The target was a PilZ domain-containing protein from Rhodanobacteraceae.

Target sequence: MTAKVIPLEQRRAPRKRAAASPLVTDTISARPLGHLCNLSASGVLLIAPGRPRSEAVFQVRLPLGESPAAAIELGLQEQWHQAANAGQVWVGYRIIAIAPQDAVTLVQWLQRA

Starting minibinder sequence: PKELLEEAEEALRQGDSKRMLELSIPVAEYMAERYDNPIIDYFRREVERYGIGKIDKMSPEEQERTAKRQAPLFELAIRVLKSQ

In silico complex, binder last:
Amino acid sequence: MTAKVIPLEQRRAPRKRAAASPLVTDTISARPLGHLCNLSASGVLLIAPGRPRSEAVFQVRLPLGESPAAAIELGLQEQWHQAANAGQVWVGYRIIAIAPQDAVTLVQWLQRA
Amino acid sequence: PKELLEEAEEALRQGDSKRMLELSIPVAEYMAERYDNPIIDYFRREVERYGIGKIDKMSPEEQERTAKRQAPLFELAIRVLKSQ
Repeated sequence: MTAKVIPLEQRRAPRKRAAASPLVTDTISARPLGHLCNLSASGVLLIAPGRPRSEAVFQVRLPLGESPAAAIELGLQEQWHQAANAGQVWVGYRIIAIAPQDAVTLVQWLQRA
Repeated sequence: PKELLEEAEEALRQGDSKRMLELSIPVAEYMAERYDNPIIDYFRREVERYGIGKIDKMSPEEQERTAKRQAPLFELAIRVLKSQ
């Protein structure tokens, strides 16, 4: 049995698409932030209107199913944004905070087919 | 209080890695005693990981790397505090 050496870049979690595109809410301001496109253990991609946001970091609520118990709270930091169709913007975020119980929920969601 | 918050914001503005890490300890303690918030709980745990006494044992490169990694969380914690 041979142990594999895993380079740092290969340790980044793969992205899973959120087909339901649920609304992600900024819980500090109570305003919508955007709709979920995909996420991983370390990152979140949203699509949002092309409105200016001055904040760099957010606490958000992210639904991962129809049950309220399936929602998680995350700390997010914007990493990049890029123009999308119809005046929308793709926005890539890094996950900078997650409570232990929400981390379990996220891992379970990522592992489902 | 206000003086701690002002020092924390200044350390962020200046990009002073060692000072930001050192200030994280009293900021985390102040907030954890006063607010029940999952972001604050996460912040406190992160501060405990690099801890008092460990900061001085880090190379300047490690301090800068750690501070860059923790700065967004430190900023978020401050944002949460100010929204009270």

Every structure and effect on binding described here was computed, so each is a plausible estimate rather than a measurement.

The first design carried Leu76Phe in the binder's fourth helix, where the leucine had rested against the target's Val57, Phe58 and Ile96. Predicted binding was much stronger, and this design became the parent, the basis for further edits. The binder shifted, and the ring met target Ile28, Val57, Phe58 and Gln59. Binder Asn37 gained a hydrogen bond to Gln59 and binder Leu73 reached Val57, while binder Tyr42 left target Ala97. A broad, flat ring probably covered this largely nonpolar patch better than leucine had.

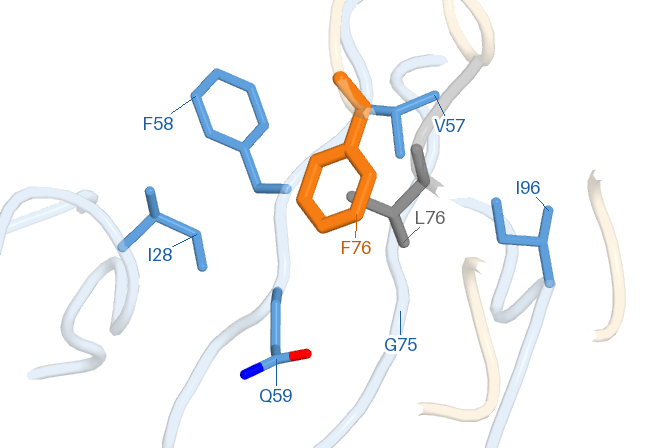
Leu76Phe is shown with the old side chain in gray, the new one in orange, and target residues including Ile28, Val57, Phe58 and Gln59 in blue. Here and below, any dashes link polar atoms that lie close in one sampled model; the text counts only contacts that most of the models share.

The next design combined Ile39Val, Phe76Tyr, Val80Leu and Ser83Thr. Ile39, in the third helix, had touched target Val57, Gln59 and Gly75. Phe76 had occupied the patch just described, Val80 had leaned on target Ile28, and Ser83 had grazed it. Computed binding was essentially unchanged, so the parent stayed. Val39 lost Val57, but the other replacements kept their partners. Binder Arg79 exchanged a hydrogen bond to the Val57 backbone for a salt bridge with target Asp26 and contact with Ile28. Gains and losses may have cancelled.

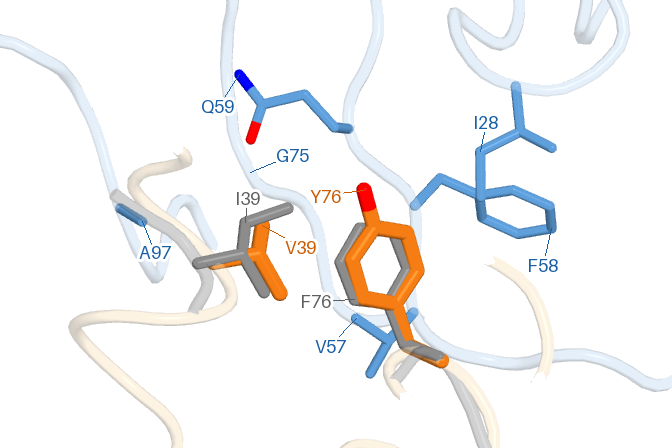
Ile39Val and Phe76Tyr appear with target Ile28, Val57, Phe58, Gln59 and Gly75.

Pro38Thr, Pro72Thr, Leu73Ala and Ser83Thr were tried together. Pro38, in the third helix, had lain against target Ala97, Ile98 and Ala99. In the fourth helix, Pro72 had brushed target Val57 and Gln77, Leu73 had contacted Val57, and Ser83 had just reached Ile28. The modelled interface deteriorated severely, and the edits were dropped. The binder could no longer be placed reliably. Losing two rigid prolines or a nonpolar contact could have mattered, but no single edit could be blamed.

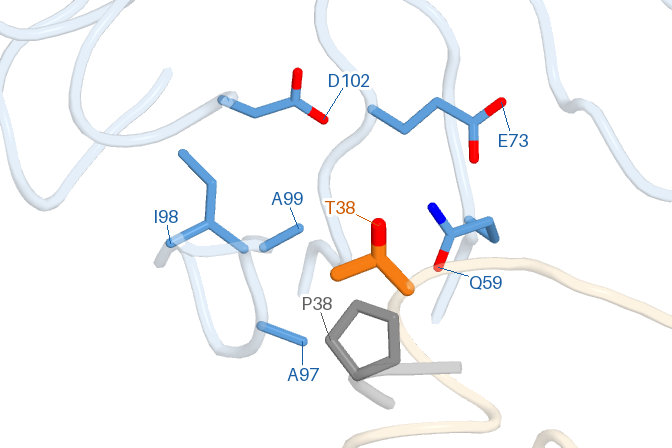
Pro38Thr is drawn with target residues including Gln59, Ala97, Ile98 and Ala99.

Another design joined Tyr42Ala, Phe76Asn, Val80Leu and Ser83Tyr. Tyr42, in the third helix, had touched target Ile96, Phe76 had covered the patch around Val57, and the other two had faced Ile28. The predicted effect was strongly negative, and the parent was retained. No dependable arrangement of the complex emerged. Removing two aromatic rings from nonpolar contacts was a plausible cause, although the edits were not separated.

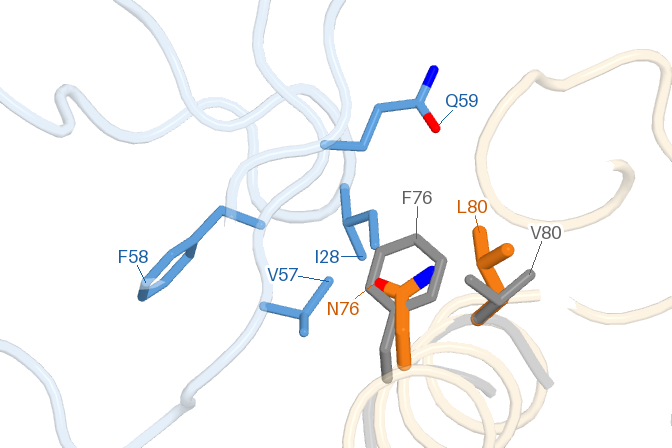
Phe76Asn and Val80Leu are shown beside target Ile28, Val57, Phe58 and Gln59.

Pro72Lys alone replaced the proline that had lightly touched target Val57 and Gln77. Computed binding went down sharply, and the edit was discarded. The prediction gave no trustworthy placement. Such faint contacts hardly explained the loss, so the proline may have mattered through the shape it gave the fourth helix.

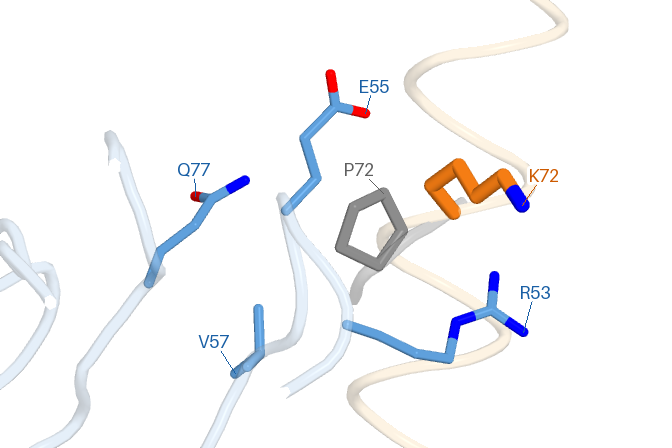
Pro72Lys is laid onto the parent's pose, with target Arg53, Glu55, Val57 and Gln77.

Ser83Ala removed a hydroxyl near the binder's C terminus, where serine had skimmed target Ile28. The predicted effect was neutral, and the parent kept its serine. Alanine made the same marginal contact, suggesting that the hydroxyl contributed little.

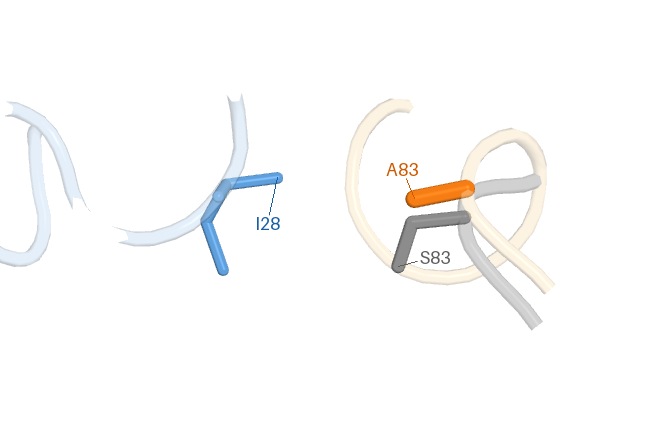
Ser83Ala appears next to target Ile28.

Pro72Leu put a larger nonpolar side chain where proline had grazed target Val57 and Gln77. This design was far inferior by the score and was set aside. Leucine settled against target Ala56 instead. Since both a charged and a nonpolar replacement had fared badly, proline's compact shape or backbone constraint seemed more important than polarity.

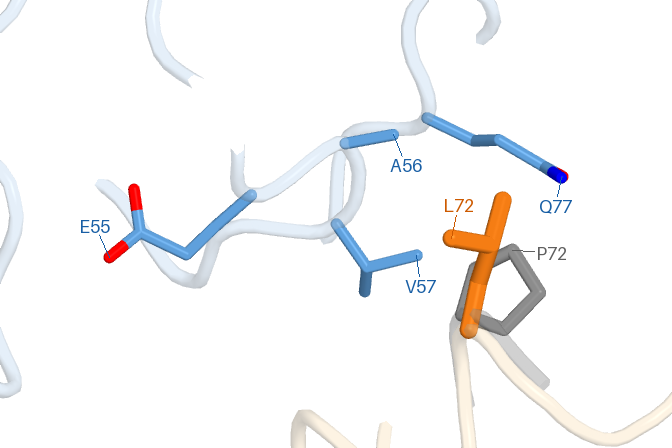
Pro72Leu is shown with target Glu55, Ala56, Val57 and Gln77.

Ile39Ala shortened the side chain that had contacted target Val57, Gln59 and Gly75. Predicted binding held about level, leaving the parent in place. Ala39 gave up that packing but formed a hydrogen bond from its backbone to Gln59. Binder Asn37 and Pro38 also came to rest against Gln59, though Asn37 lost its own hydrogen bond to it. One set of interactions had apparently replaced another of similar worth.

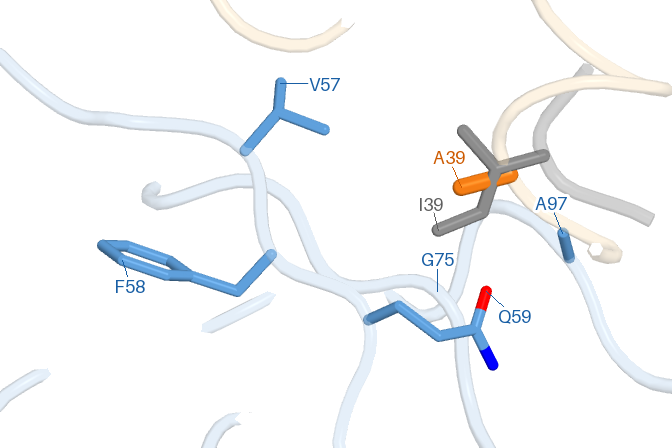
Ile39Ala is drawn among target Val57, Phe58, Gln59, Gly75 and Ala97.

With Tyr42Val, a small branched residue replaced the ring that had lain on target Ile96. The modelled interface deteriorated, so tyrosine stayed. The binder shifted, and valine only brushed Ile96 and Ala97. It was probably too short to span the gap from the third helix to this target strand.

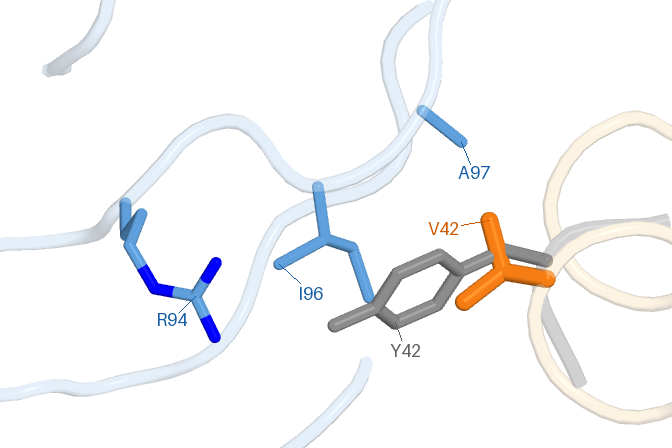
Tyr42Val appears with target Arg94, Ile96 and Ala97.

The following design combined Met31Leu, Asn37Leu, Ile39Ala and Thr66Val. Asn37, in the loop before the third helix, had hydrogen-bonded to target Gln59, and Ile39 had touched Val57, Gln59 and Gly75. Met31 in the second helix and Thr66 in the fourth had made no lasting target contact. Computed binding went up, and all four edits passed into the new parent.

Binder Leu37, Pro38 and Ala39 now gathered against Gln59, with the Ala39 backbone supplying a hydrogen bond, while Leu31 and Val66 still lacked steady partners on the target. Because Ile39Ala alone had been neutral, the gain seemed to need at least one other edit. Leu37 may have helped enclose the glutamine, or the edits outside the interface may have steadied the fold.

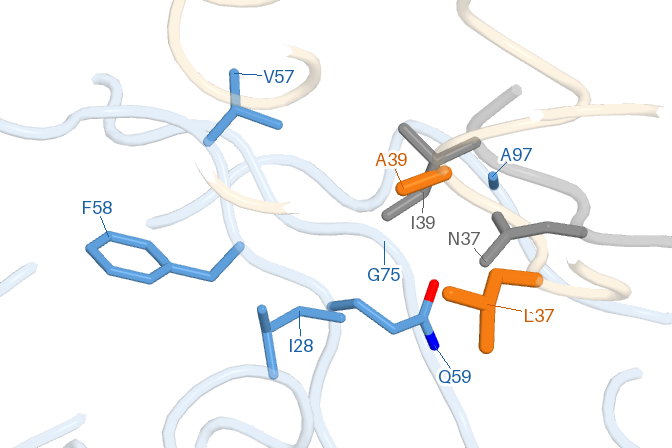
Ile39Ala and Asn37Leu are shown with target residues including Val57, Gln59, Gly75 and Ala97.

On this parent, Phe76Leu restored the starting residue where the ring had touched target Ile28, Val57, Phe58 and Gln59. Predicted binding was much weaker, and phenylalanine was kept. Leucine reached only Val57 and Phe58. Binder Arg79 gained a salt bridge to target Asp26 and contact with Ile28, which evidently did not compensate. As in the first design, the ring's wider coverage appeared valuable.

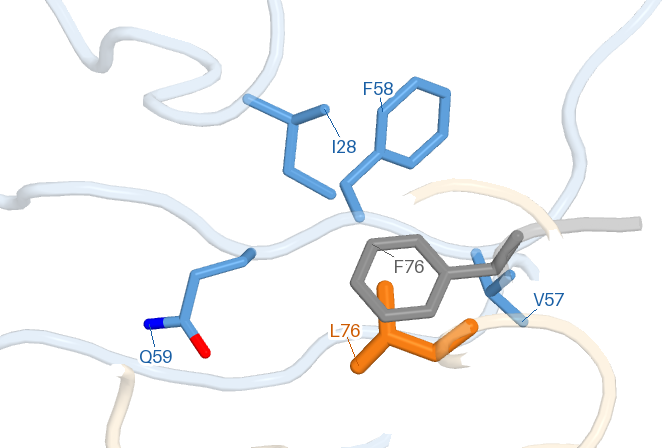
Phe76Leu is drawn against target Ile28, Val57, Phe58 and Gln59.

Phe76Tyr added a hydroxyl to the ring lying on that same target patch. The modelled interface deteriorated greatly, and the edit was rejected. Tyrosine held only Val57 and Phe58, and binder Val80 lost target Ile28. The hydroxyl may have been hard to accommodate here. Tyrosine had been tolerated earlier alongside Ile39Val, Val80Leu and Ser83Thr in a different parent, so its cost seemed to depend on its surroundings.

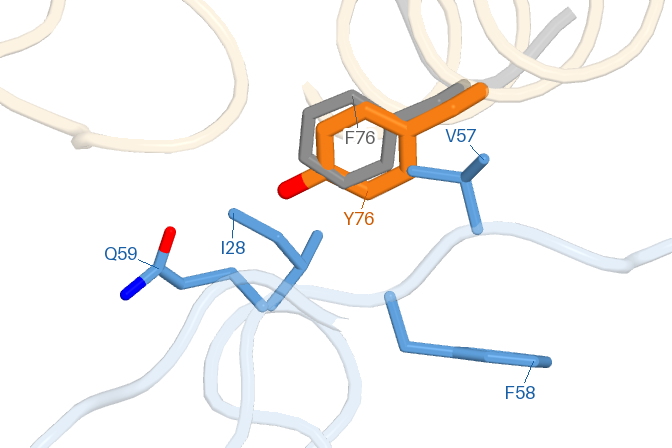
Phe76Tyr appears beside target Ile28, Val57, Phe58 and Gln59.

Phe76Ile offered those target residues a branched aliphatic side chain in place of the ring. Computed binding went down steeply, and the parent stood. No reliable binding position was found. Nonpolar character alone was apparently insufficient without phenylalanine's reach and flat shape.

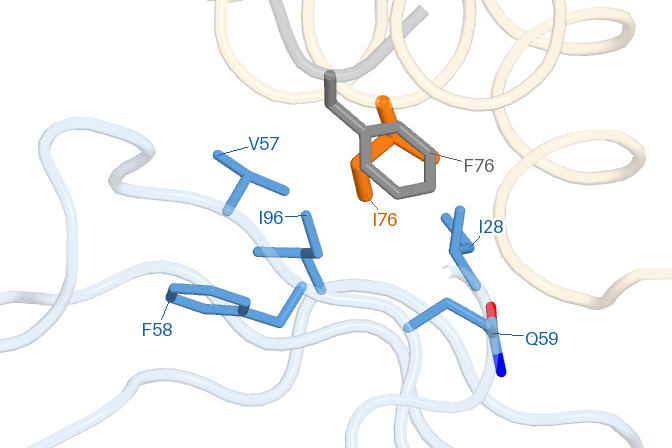
Phe76Ile is shown with target Ile28, Val57, Phe58, Gln59 and Ile96.

Pro38Asp introduced a negative charge where proline had nestled against target Gln59, Ala97 and Ile98. By the score the design was far inferior, and it was abandoned. The binder's placement became uncertain. A carboxylate is costly to remove from water and probably suited this snug site poorly, and proline may also have helped shape the start of the third helix.

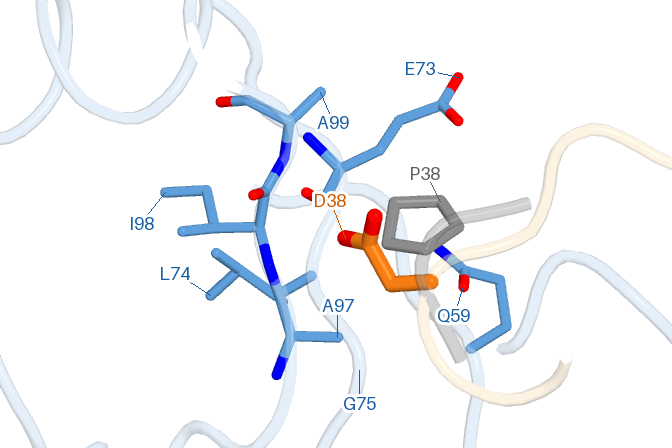
Pro38Asp is laid onto the parent's pose, near target residues including Gln59, Glu73, Ala97 and Ile98.

Arg79Glu reversed the charge of a fourth-helix residue that had lain against target Glu55 and hydrogen-bonded to the Val57 backbone. The edit had a large negative predicted effect and was not kept. Glutamate merely grazed target Ile28, binder Phe76 lost Ile28, and binder Pro72 met Glu55. The shorter, acidic side chain could not donate arginine's hydrogen bond and was probably repelled by Glu55.

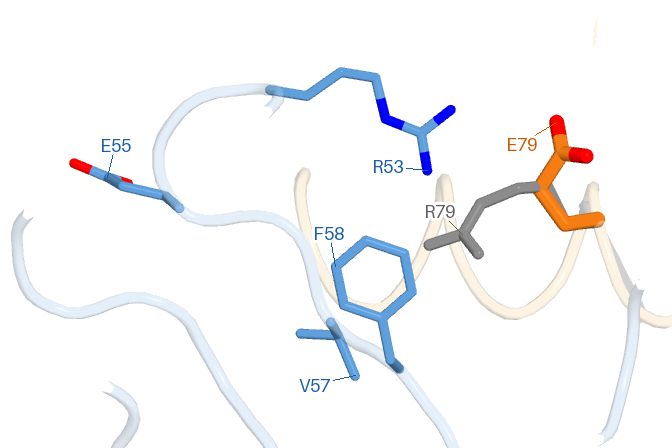
Arg79Glu is drawn with target Arg53, Glu55, Val57 and Phe58.

Leu73Lys placed a positive charge where leucine had pressed on target Val57. Predicted binding was weaker, so leucine remained. Lysine made only glancing contact with Val57, perhaps because its flexible, charged side chain preferred water.

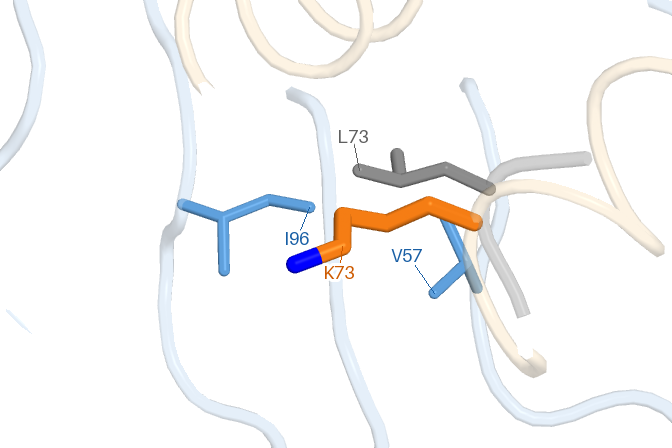
Leu73Lys appears with target Val57 and Ile96.

Lys82Arg exchanged one basic residue for another late in the fourth helix, where lysine had made no persistent target contact. The design was superior by the score and became the parent. Arginine had no steady target partner either, so the contacts did not explain the gain.

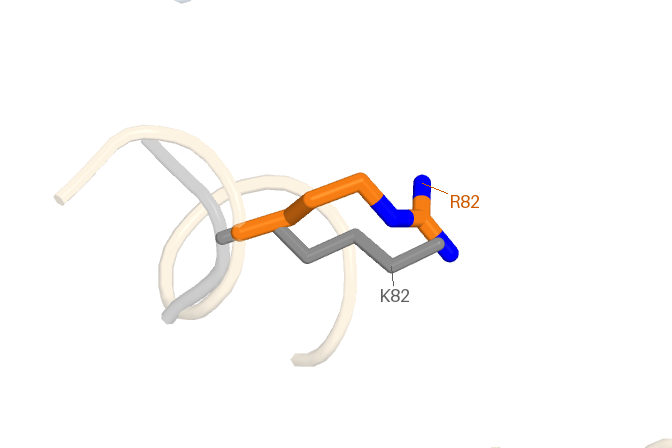
Lys82Arg is shown with no target residue close enough to be drawn.

Leu73Glu put a negative charge in place of the leucine on target Val57. Computed binding went down markedly, and the edit was dropped. Glutamate only skimmed target Val57 and Gln77. Both charges had now loosened this contact, suggesting that the position needed a nonpolar side chain.

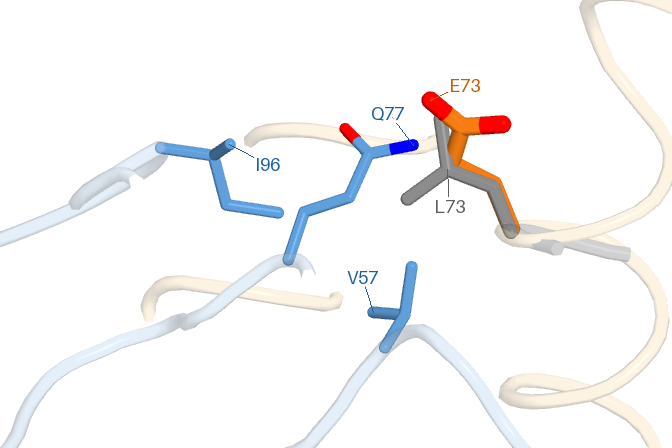
Leu73Glu is drawn beside target Val57, Gln77 and Ile96.

The best design overall carried Met31Leu, Asn37Leu, Ile39Ala, Thr66Val, Leu76Phe and Lys82Arg. Its predicted binding was much stronger than that of the starting design, and its interface was modelled with confidence.

Final sequence: PKELLEEAEEALRQGDSKRMLELSIPVAEYLAERYDLPAIDYFRREVERYGIGKIDKMSPEEQERVAKRQAPLFEFAIRVLRSQ

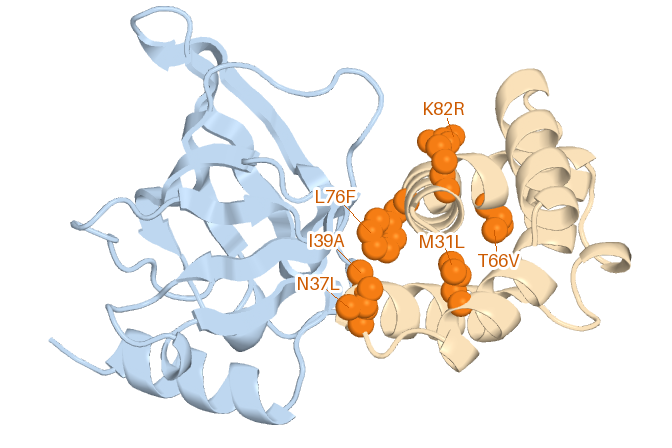
The whole final complex is shown with the target in pale blue, the binder in pale orange, and the side chains that differ from the start as orange spheres.

Against this target, the predictions favored a binder that covered the strand bearing Val57, Phe58 and Gln59 with well-fitted nonpolar side chains. On the binder's fourth helix, that meant phenylalanine at 76 across all three, leucine at 73 on Val57, and arginine at 79 beside target Glu55, bonded to the Val57 backbone. Binder Val80 supplied the contact with target Ile28 in the final model. Around the third helix, the favored arrangement had proline at 38 against target Gln59, Ala97 and Ile98, and a large residue such as tyrosine at 42 on target Ile96. Binder Leu37 and Ala39 flanked Gln59, though their benefit appeared only within a group of edits.

The predictions argued against charges at binder position 73, acids at 38 or 79, a shorter side chain at 42, and replacing Pro72 despite its sparse contacts. At 76 they disfavored aliphatic residues, and even tyrosine was risky. Position 83, at the edge of the interface, tolerated alanine without predicted gain.